The starting design is a 77-residue minibinder that lays its third and fourth helices, and the loop between them, against the [ribosomal protein bS18]-alanine N-acetyltransferase of Bacillota.

Target sequence: MSEQTDLVFRLMALEDVDAVWELERLAFPTPWPRDAFVNELTINPNARYVVAVRDGQVIAYCGMWIVLDEAHITNVAVHPACRGQKIGERLMRQMMGLAYLYGARGMTLEVRPSNTVARNMYAKLGFTEQGRRKRYYSDNDEDALIMWVTLHEE

Starting binder sequence: MTMKEKFEKAFNEFMEKQGSQYSEEEREELIEWYNILIELGTDGDLQTLIPFLEGGDPGRAEFNLELFVKYVLYRNS

The predicted pose of the binder on its target:
Amino acid sequence: MSEQTDLVFRLMALEDVDAVWELERLAFPTPWPRDAFVNELTINPNARYVVAVRDGQVIAYCGMWIVLDEAHITNVAVHPACRGQKIGERLMRQMMGLAYLYGARGMTLEVRPSNTVARNMYAKLGFTEQGRRKRYYSDNDEDALIMWVTLHEE
Amino acid sequence: MTMKEKFEKAFNEFMEKQGSQYSEEEREELIEWYNILIELGTDGDLQTLIPFLEGGDPGRAEFNLELFVKYVLYRNS
């Protein structure tokens, strides 16, 4: 019996902050503080956040800062119980489309070298490795790979 | 406290907590970024950055500082 789920992608609202923060704490060893999400929605004019909702529950989120003509992904989190369902890929396609509409010419993100699943997904979406930030992740001092994708061809 | 004073406190606490892992060159670069943000950043810019200095991954804090330096320099060019 196949499982059929309806996903809704929509902009994050203040009412989502607690659910997103709980998801952040489940997904990352060094989660953002709650106030960071509040500030992203209320005072950061560059921020765009999208939630994926299923059965009234936030099961994934992604944020970005659109600064100048570049979209900088802040975080991508999918609820651990919902992984393996291409939700992250679908969410990233939503973000890329939104960044394109806001005039971003490229998108960048950071990913752990050890996270081969995410790296493969980003490569499928057209991201390429362009650099590295040393000791980016505080839990194990892992570097971050910096990946870029072009959204606008001249 | 003014927003600049809040930002200074958050940055100084970040540097105390994380500073042993930075080379002298890296520390000077972070201080240069701080000085640019204090001079050119709005209260909104500084308020946006404070939570990342106070928690989360230090690599994210560094990235956000660098990104906002680029942004405020462009905006004030």

All structures and outcomes here are computed predictions, and none comes from an experiment. The binder's third helix rests on target Trp32, Ala36 and Ile43, and its loop reaches target Thr30 and Ser138. The fourth helix crosses the target's strands at His72, Glu110 and Arg133, and both helices lean on target Trp65. Each design mutates the parent sequence, meaning the best binder so far.

What does D57K+L67I do, given that binder Asp57 hydrogen-bonds to target Thr30 and Ser138, and binder Leu67 lies against target Trp65, Val67 and His72? The design scores below the parent sequence. It cannot be placed reliably on the target, so contacts do not reveal whether the charge reversal or the branched isoleucine is responsible.

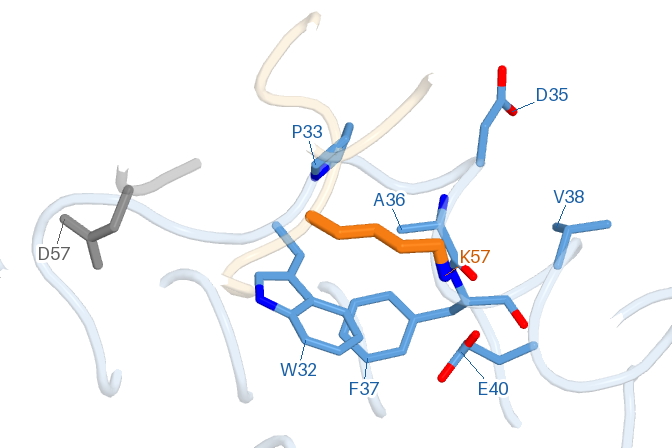
D57K is overlaid on the parent's pose near target Trp32, Pro33 and Asp35, with the old side chain gray, the new one orange and target residues blue. In every panel, a dashed line is a polar contact in that particular model; a bond that most other predictions lack is treated as absent in the text.

How does F63K fare, replacing a fourth-helix ring that rests on target His72 and Arg133? It is predicted to improve binding greatly and enters the parent sequence. Binder Lys63 forms a salt bridge with target Glu110 and a hydrogen bond to the backbone of target Ile73, while binder Arg60 gains a salt bridge with target Glu24. A flexible, positive side chain probably suits this acidic spot better than a ring that can make neither bond.

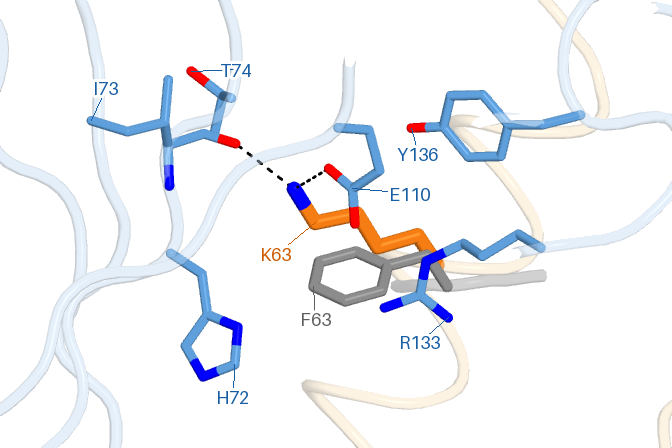
F63K is shown among target His72, Ile73, Glu110 and Arg133.

Binder Gln21, in the first helix, grazes target Arg135, and binder Asn64, in the fourth, sits on target Trp65. What follows from Q21M+N64D? The calculation strongly disfavors the pair and yields no dependable placement. Burying a negative charge beside the tryptophan may be costly, though neither mutation is tested alone.

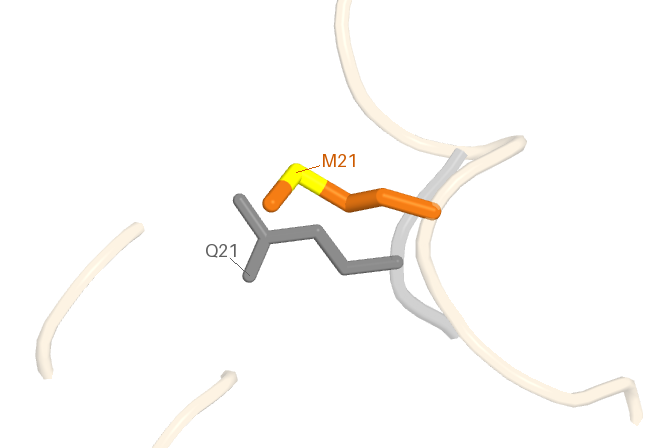
Q21M is overlaid on the parent's pose, with no target residue near enough to draw.

What about L49V+G59A, where binder Leu49 and Gly59 only brush target Trp65 and Tyr136, respectively? This design is expected to hurt binding badly. The valine makes no lasting contact, the alanine presses on target Tyr136, and salt bridges to target Arg133 and Arg135 disappear. The added methyl may nudge the fourth helix aside, or the smaller valine may alter the binder's own packing.

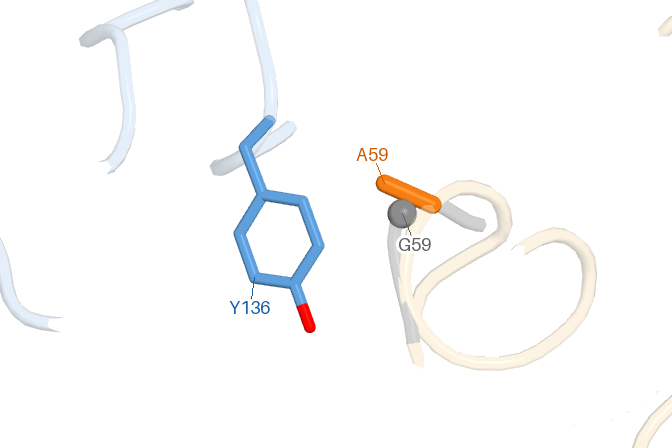
G59A appears beside target Tyr136.

Binder Gly44 skims target Ile43, while binder Glu62 has no consistent partner on the target. Where does G44D+E62Y land? It scores above the parent sequence, and both mutations are carried forward. Binder Asp44 now rests against target Ile43, the tyrosine still finds no steady partner, and binder Arg60 gains a hydrogen bond to target Asn75. Fuller contact from the third helix may help, but the credit cannot be divided.

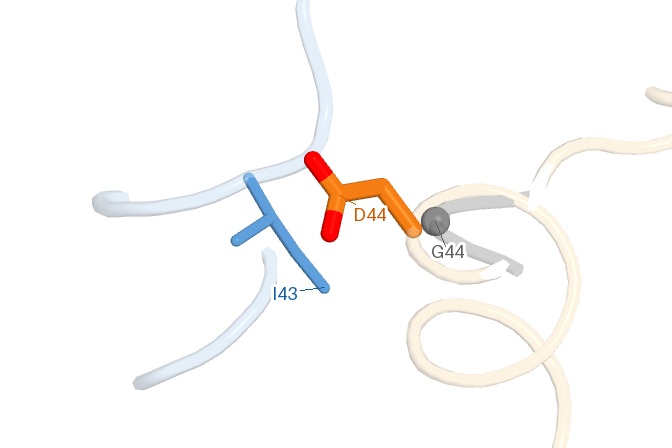
G44D is drawn next to target Ile43.

What happens with F68V+Y74L, which replaces binder Phe68 on target Trp65 and binder Tyr74 on target Leu68? Predicted binding falls sharply. The valine still meets the tryptophan, but the new leucine hardly reaches target Val67 and Leu68, and binder Asp57 lets go of target Thr30. The shorter side chains probably cover this hydrophobic patch less well, and valine is also a poor helix former.

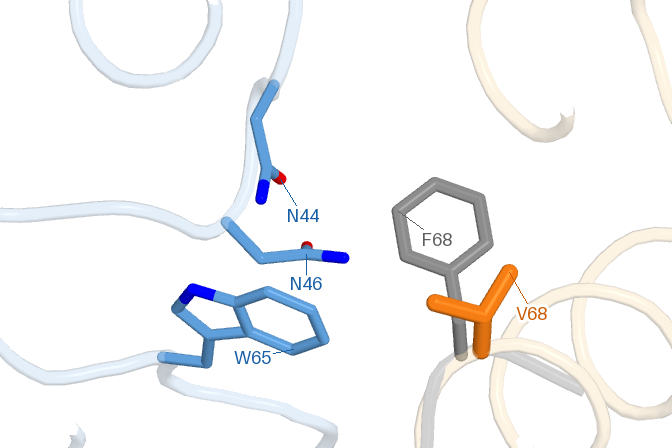
F68V is shown with target Asn44, Asn46 and Trp65.

Binder Arg60 pairs with target Glu24 and hydrogen-bonds to target Asn75 and the Thr30 backbone, while binder Leu67 still covers target Trp65, Val67 and His72. How does R60G+L67R compare? It scores far below the parent sequence, with no trustworthy bound arrangement. Either mutation could be at fault, since one strips away a polar network and the other puts a charge on a largely nonpolar surface.

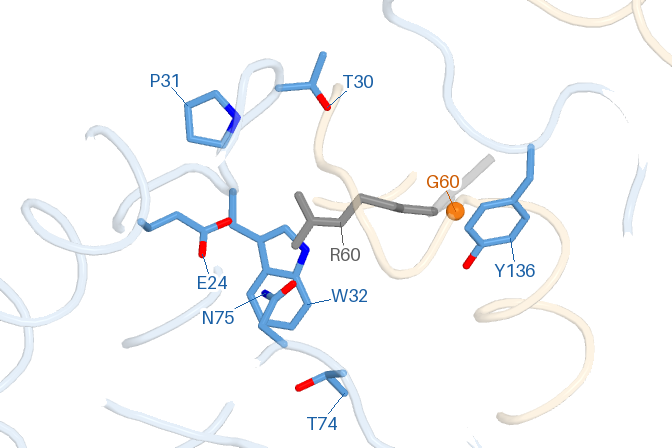
R60G is seen with target Glu24, Thr30, Trp32 and Asn75.

What comes of F52I+F68M, when binder Phe52 touches target Trp32, Ala36 and Trp65, and binder Phe68 shares that same Trp65? The pair is favored by the calculation and joins the parent sequence. The isoleucine keeps only target Trp32, the methionine stays on target Trp65, and binder Thr48 regains its contact with the latter. Less bulky side chains may let the helices settle around the tryptophans, although the contacts alone do not explain the gain.

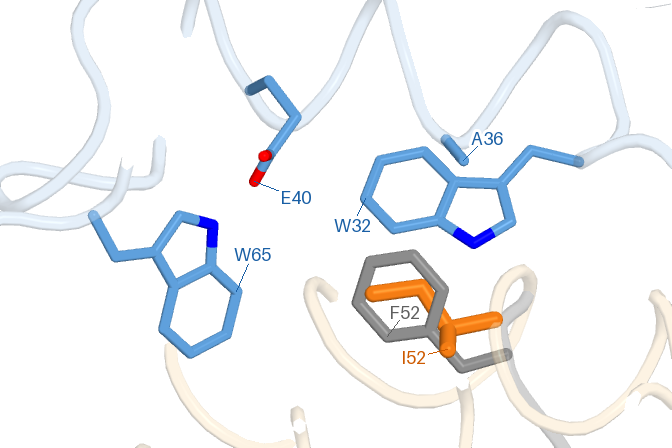
F52I is pictured among target Trp32, Ala36, Glu40 and Trp65.

With binder Asp44 on target Ile43 and binder Ile52 on target Trp32, what is the effect of D44A+I52V? It is predicted to impair binding. The alanine nearly loses touch with target Ile43, while the valine remains on the tryptophan. Both side chains shrink, so thinner packing along the third helix is a plausible cause.

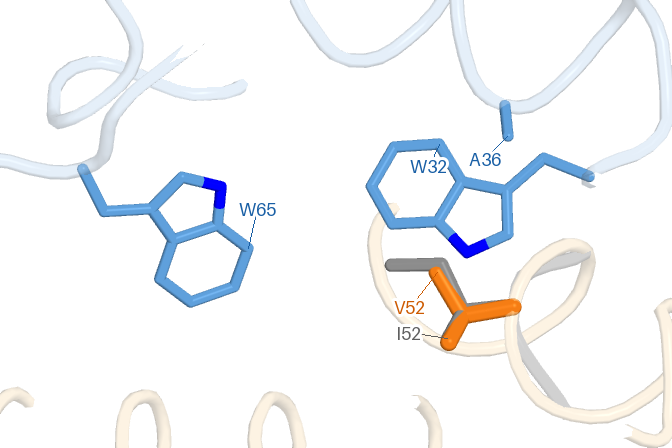
I52V appears with target Trp32, Ala36 and Trp65.

Binder Arg60 now lies along target Phe28 and Trp32 while bonding to target Glu24 and the Thr30 backbone. Binder Lys70 crosses target Val67 and Leu68 to pair with target Glu70. How does R60F+K70M do? It is heavily disfavored by the calculation, and its position on the target is uncertain. Neither replacement can form a salt bridge, which likely matters against these glutamates.

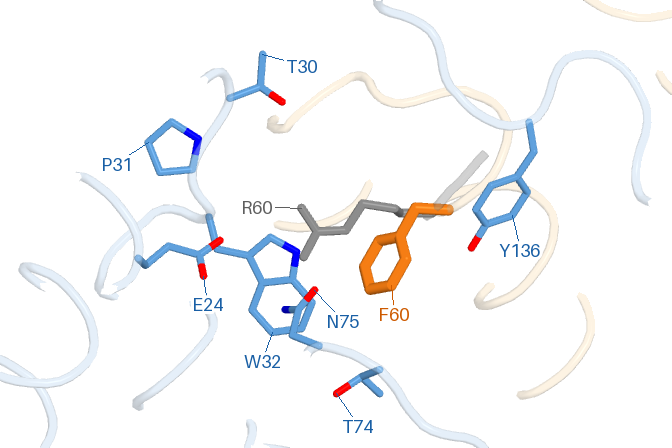
R60F is drawn with target Glu24, Thr30, Trp32 and Tyr136.

What does T48I bring to the third helix, where binder Thr48 contacts target Asn44 and Trp65? The design scores about level with the parent sequence, which is retained. Isoleucine keeps both contacts and adds target Ile43, suggesting that the hydroxyl is dispensable and that extra nonpolar contact here buys little.

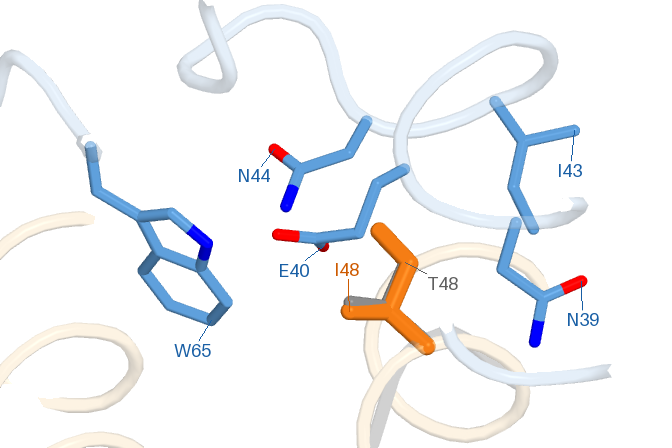
T48I is shown near target Ile43, Asn44 and Trp65.

And R60Y alone, which exchanges the binder arginine that engages target Glu24, Phe28, Thr30 and Trp32? It is expected to hurt binding severely. The tyrosine leans on target Tyr136 instead, without the salt bridge or the backbone hydrogen bond. New hydrogen bonds from the binder's loop do not compensate, which points to arginine's charge and reach as the important features.

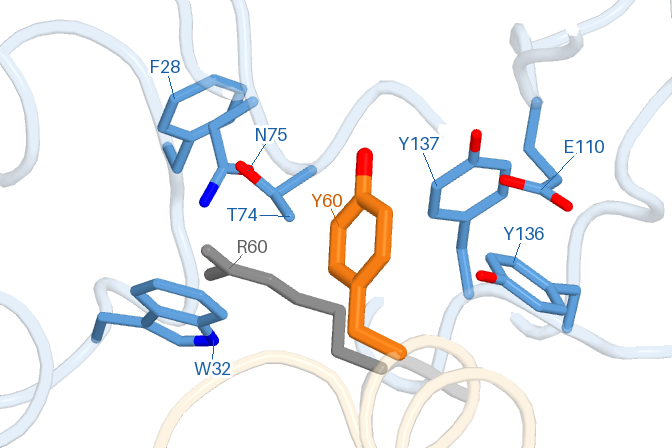
R60Y is seen among target Phe28, Trp32, Glu110 and Tyr136.

Binder Asn64 touches only target Trp65, so what does N64H change? Predicted binding is essentially unchanged, and the mutation is not kept. Histidine spreads across target Trp32, Trp65 and Thr74, while binder Lys70 slips off target Leu68. There seems to be room for a ring here, but no clear reward for it.

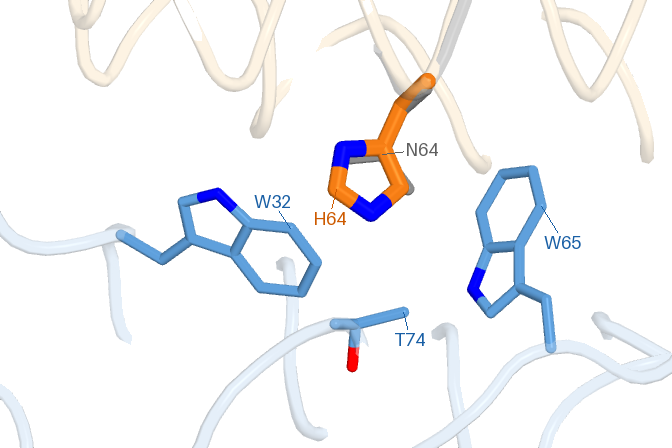
N64H is pictured with target Trp32, Trp65 and Thr74.

How does D57L+K70M fare, given the hydrogen bond from binder Asp57 to target Thr30 and the salt bridge from binder Lys70 to target Glu70? The calculation disfavors it. The leucine shifts to target Tyr137, the methionine makes only glancing contact, and binder Arg60 loses its hold on target Phe28 and Thr30. The lost polar bonds probably outweigh the new packing, though each mutation's share is unknown.

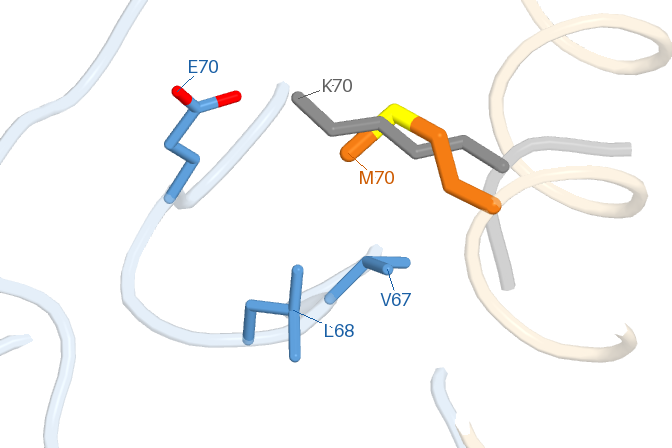
K70M appears beside target Val67, Leu68 and Glu70.

What if D44N+D57Q puts neutral amides in place of binder Asp44, on target Ile43, and binder Asp57, on target Thr30? This design scores below the parent sequence. The asparagine keeps its contact, while the glutamine bonds to target Thr30 through its own backbone and lies against target Tyr136 and Tyr137. Binder Arg60 again loses target Phe28 and Thr30, hinting that the short aspartate in the loop helps position it.

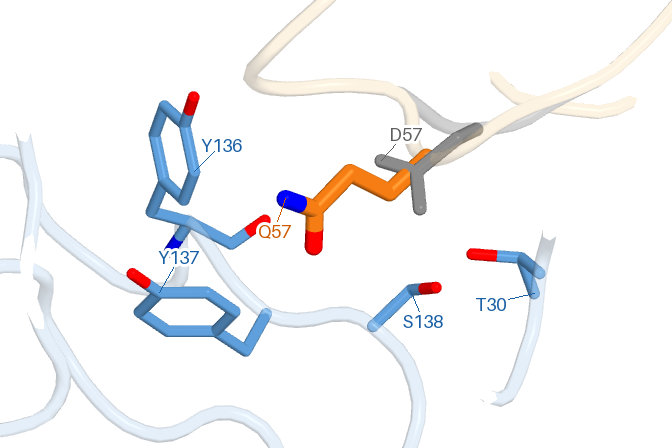
D57Q is drawn with target Thr30, Tyr136, Tyr137 and Ser138.

Where does N64L rank, with a nonpolar side chain replacing binder Asn64 on target Trp65? It roughly ties with the parent sequence and is not carried forward. Like histidine, leucine reaches target Trp32, Trp65 and Thr74, so this position appears to accept quite different neutral side chains.

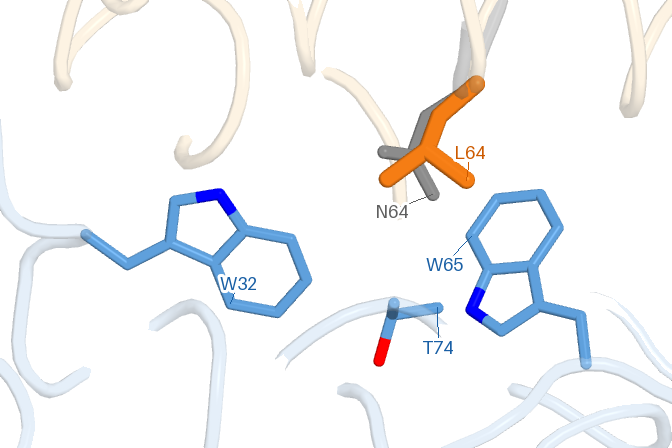
N64L is shown against target Trp32, Trp65 and Thr74.

The best design overall carries G44D+F52I+E62Y+F63K+F68M. It scores far above the start, and its interface is predicted with confidence.

Its sequence: MTMKEKFEKAFNEFMEKQGSQYSEEEREELIEWYNILIELGTDDDLQTLIPILEGGDPGRAYKNLELMVKYVLYRNS

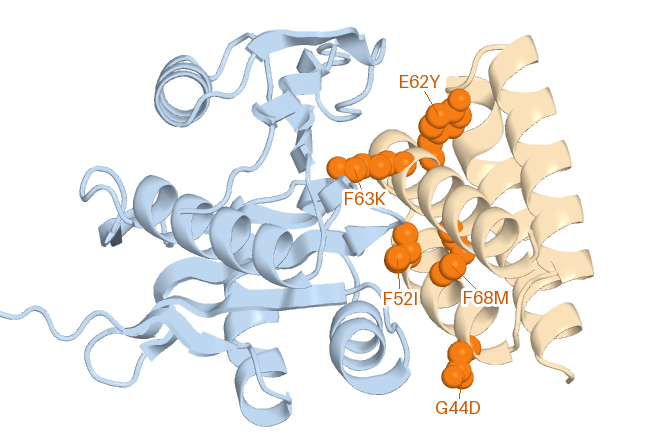
The whole final complex is shown with the target pale blue, the binder pale orange and the side chains that differ from the start as orange spheres.

Against this target, the predictions favor long, positive side chains that reach glutamates and nearby backbone. The clearest cases, each isolated by a single mutation, are binder Arg60 at target Glu24 and binder Lys63 at target Glu110. Paired mutations give softer support for keeping binder Asp57 at target Thr30, binder Lys70 at target Glu70 and binder Asp44 against target Ile43.

Around target Trp32, Trp65 and Leu68, the calculation favors hydrophobic cover, with binder Ile52 and Met68 together preferred to phenylalanines, alongside binder Leu67 and Tyr74. Binder positions 48 and 64 tolerate the neutral replacements tried, without predicted gain. Above all, the predictions argue against replacing binder Arg60. With the caution due to paired mutations, they also discourage a charge at binder position 64 or 67, enlarging binder Gly59, and trimming the hydrophobic side chains to valine.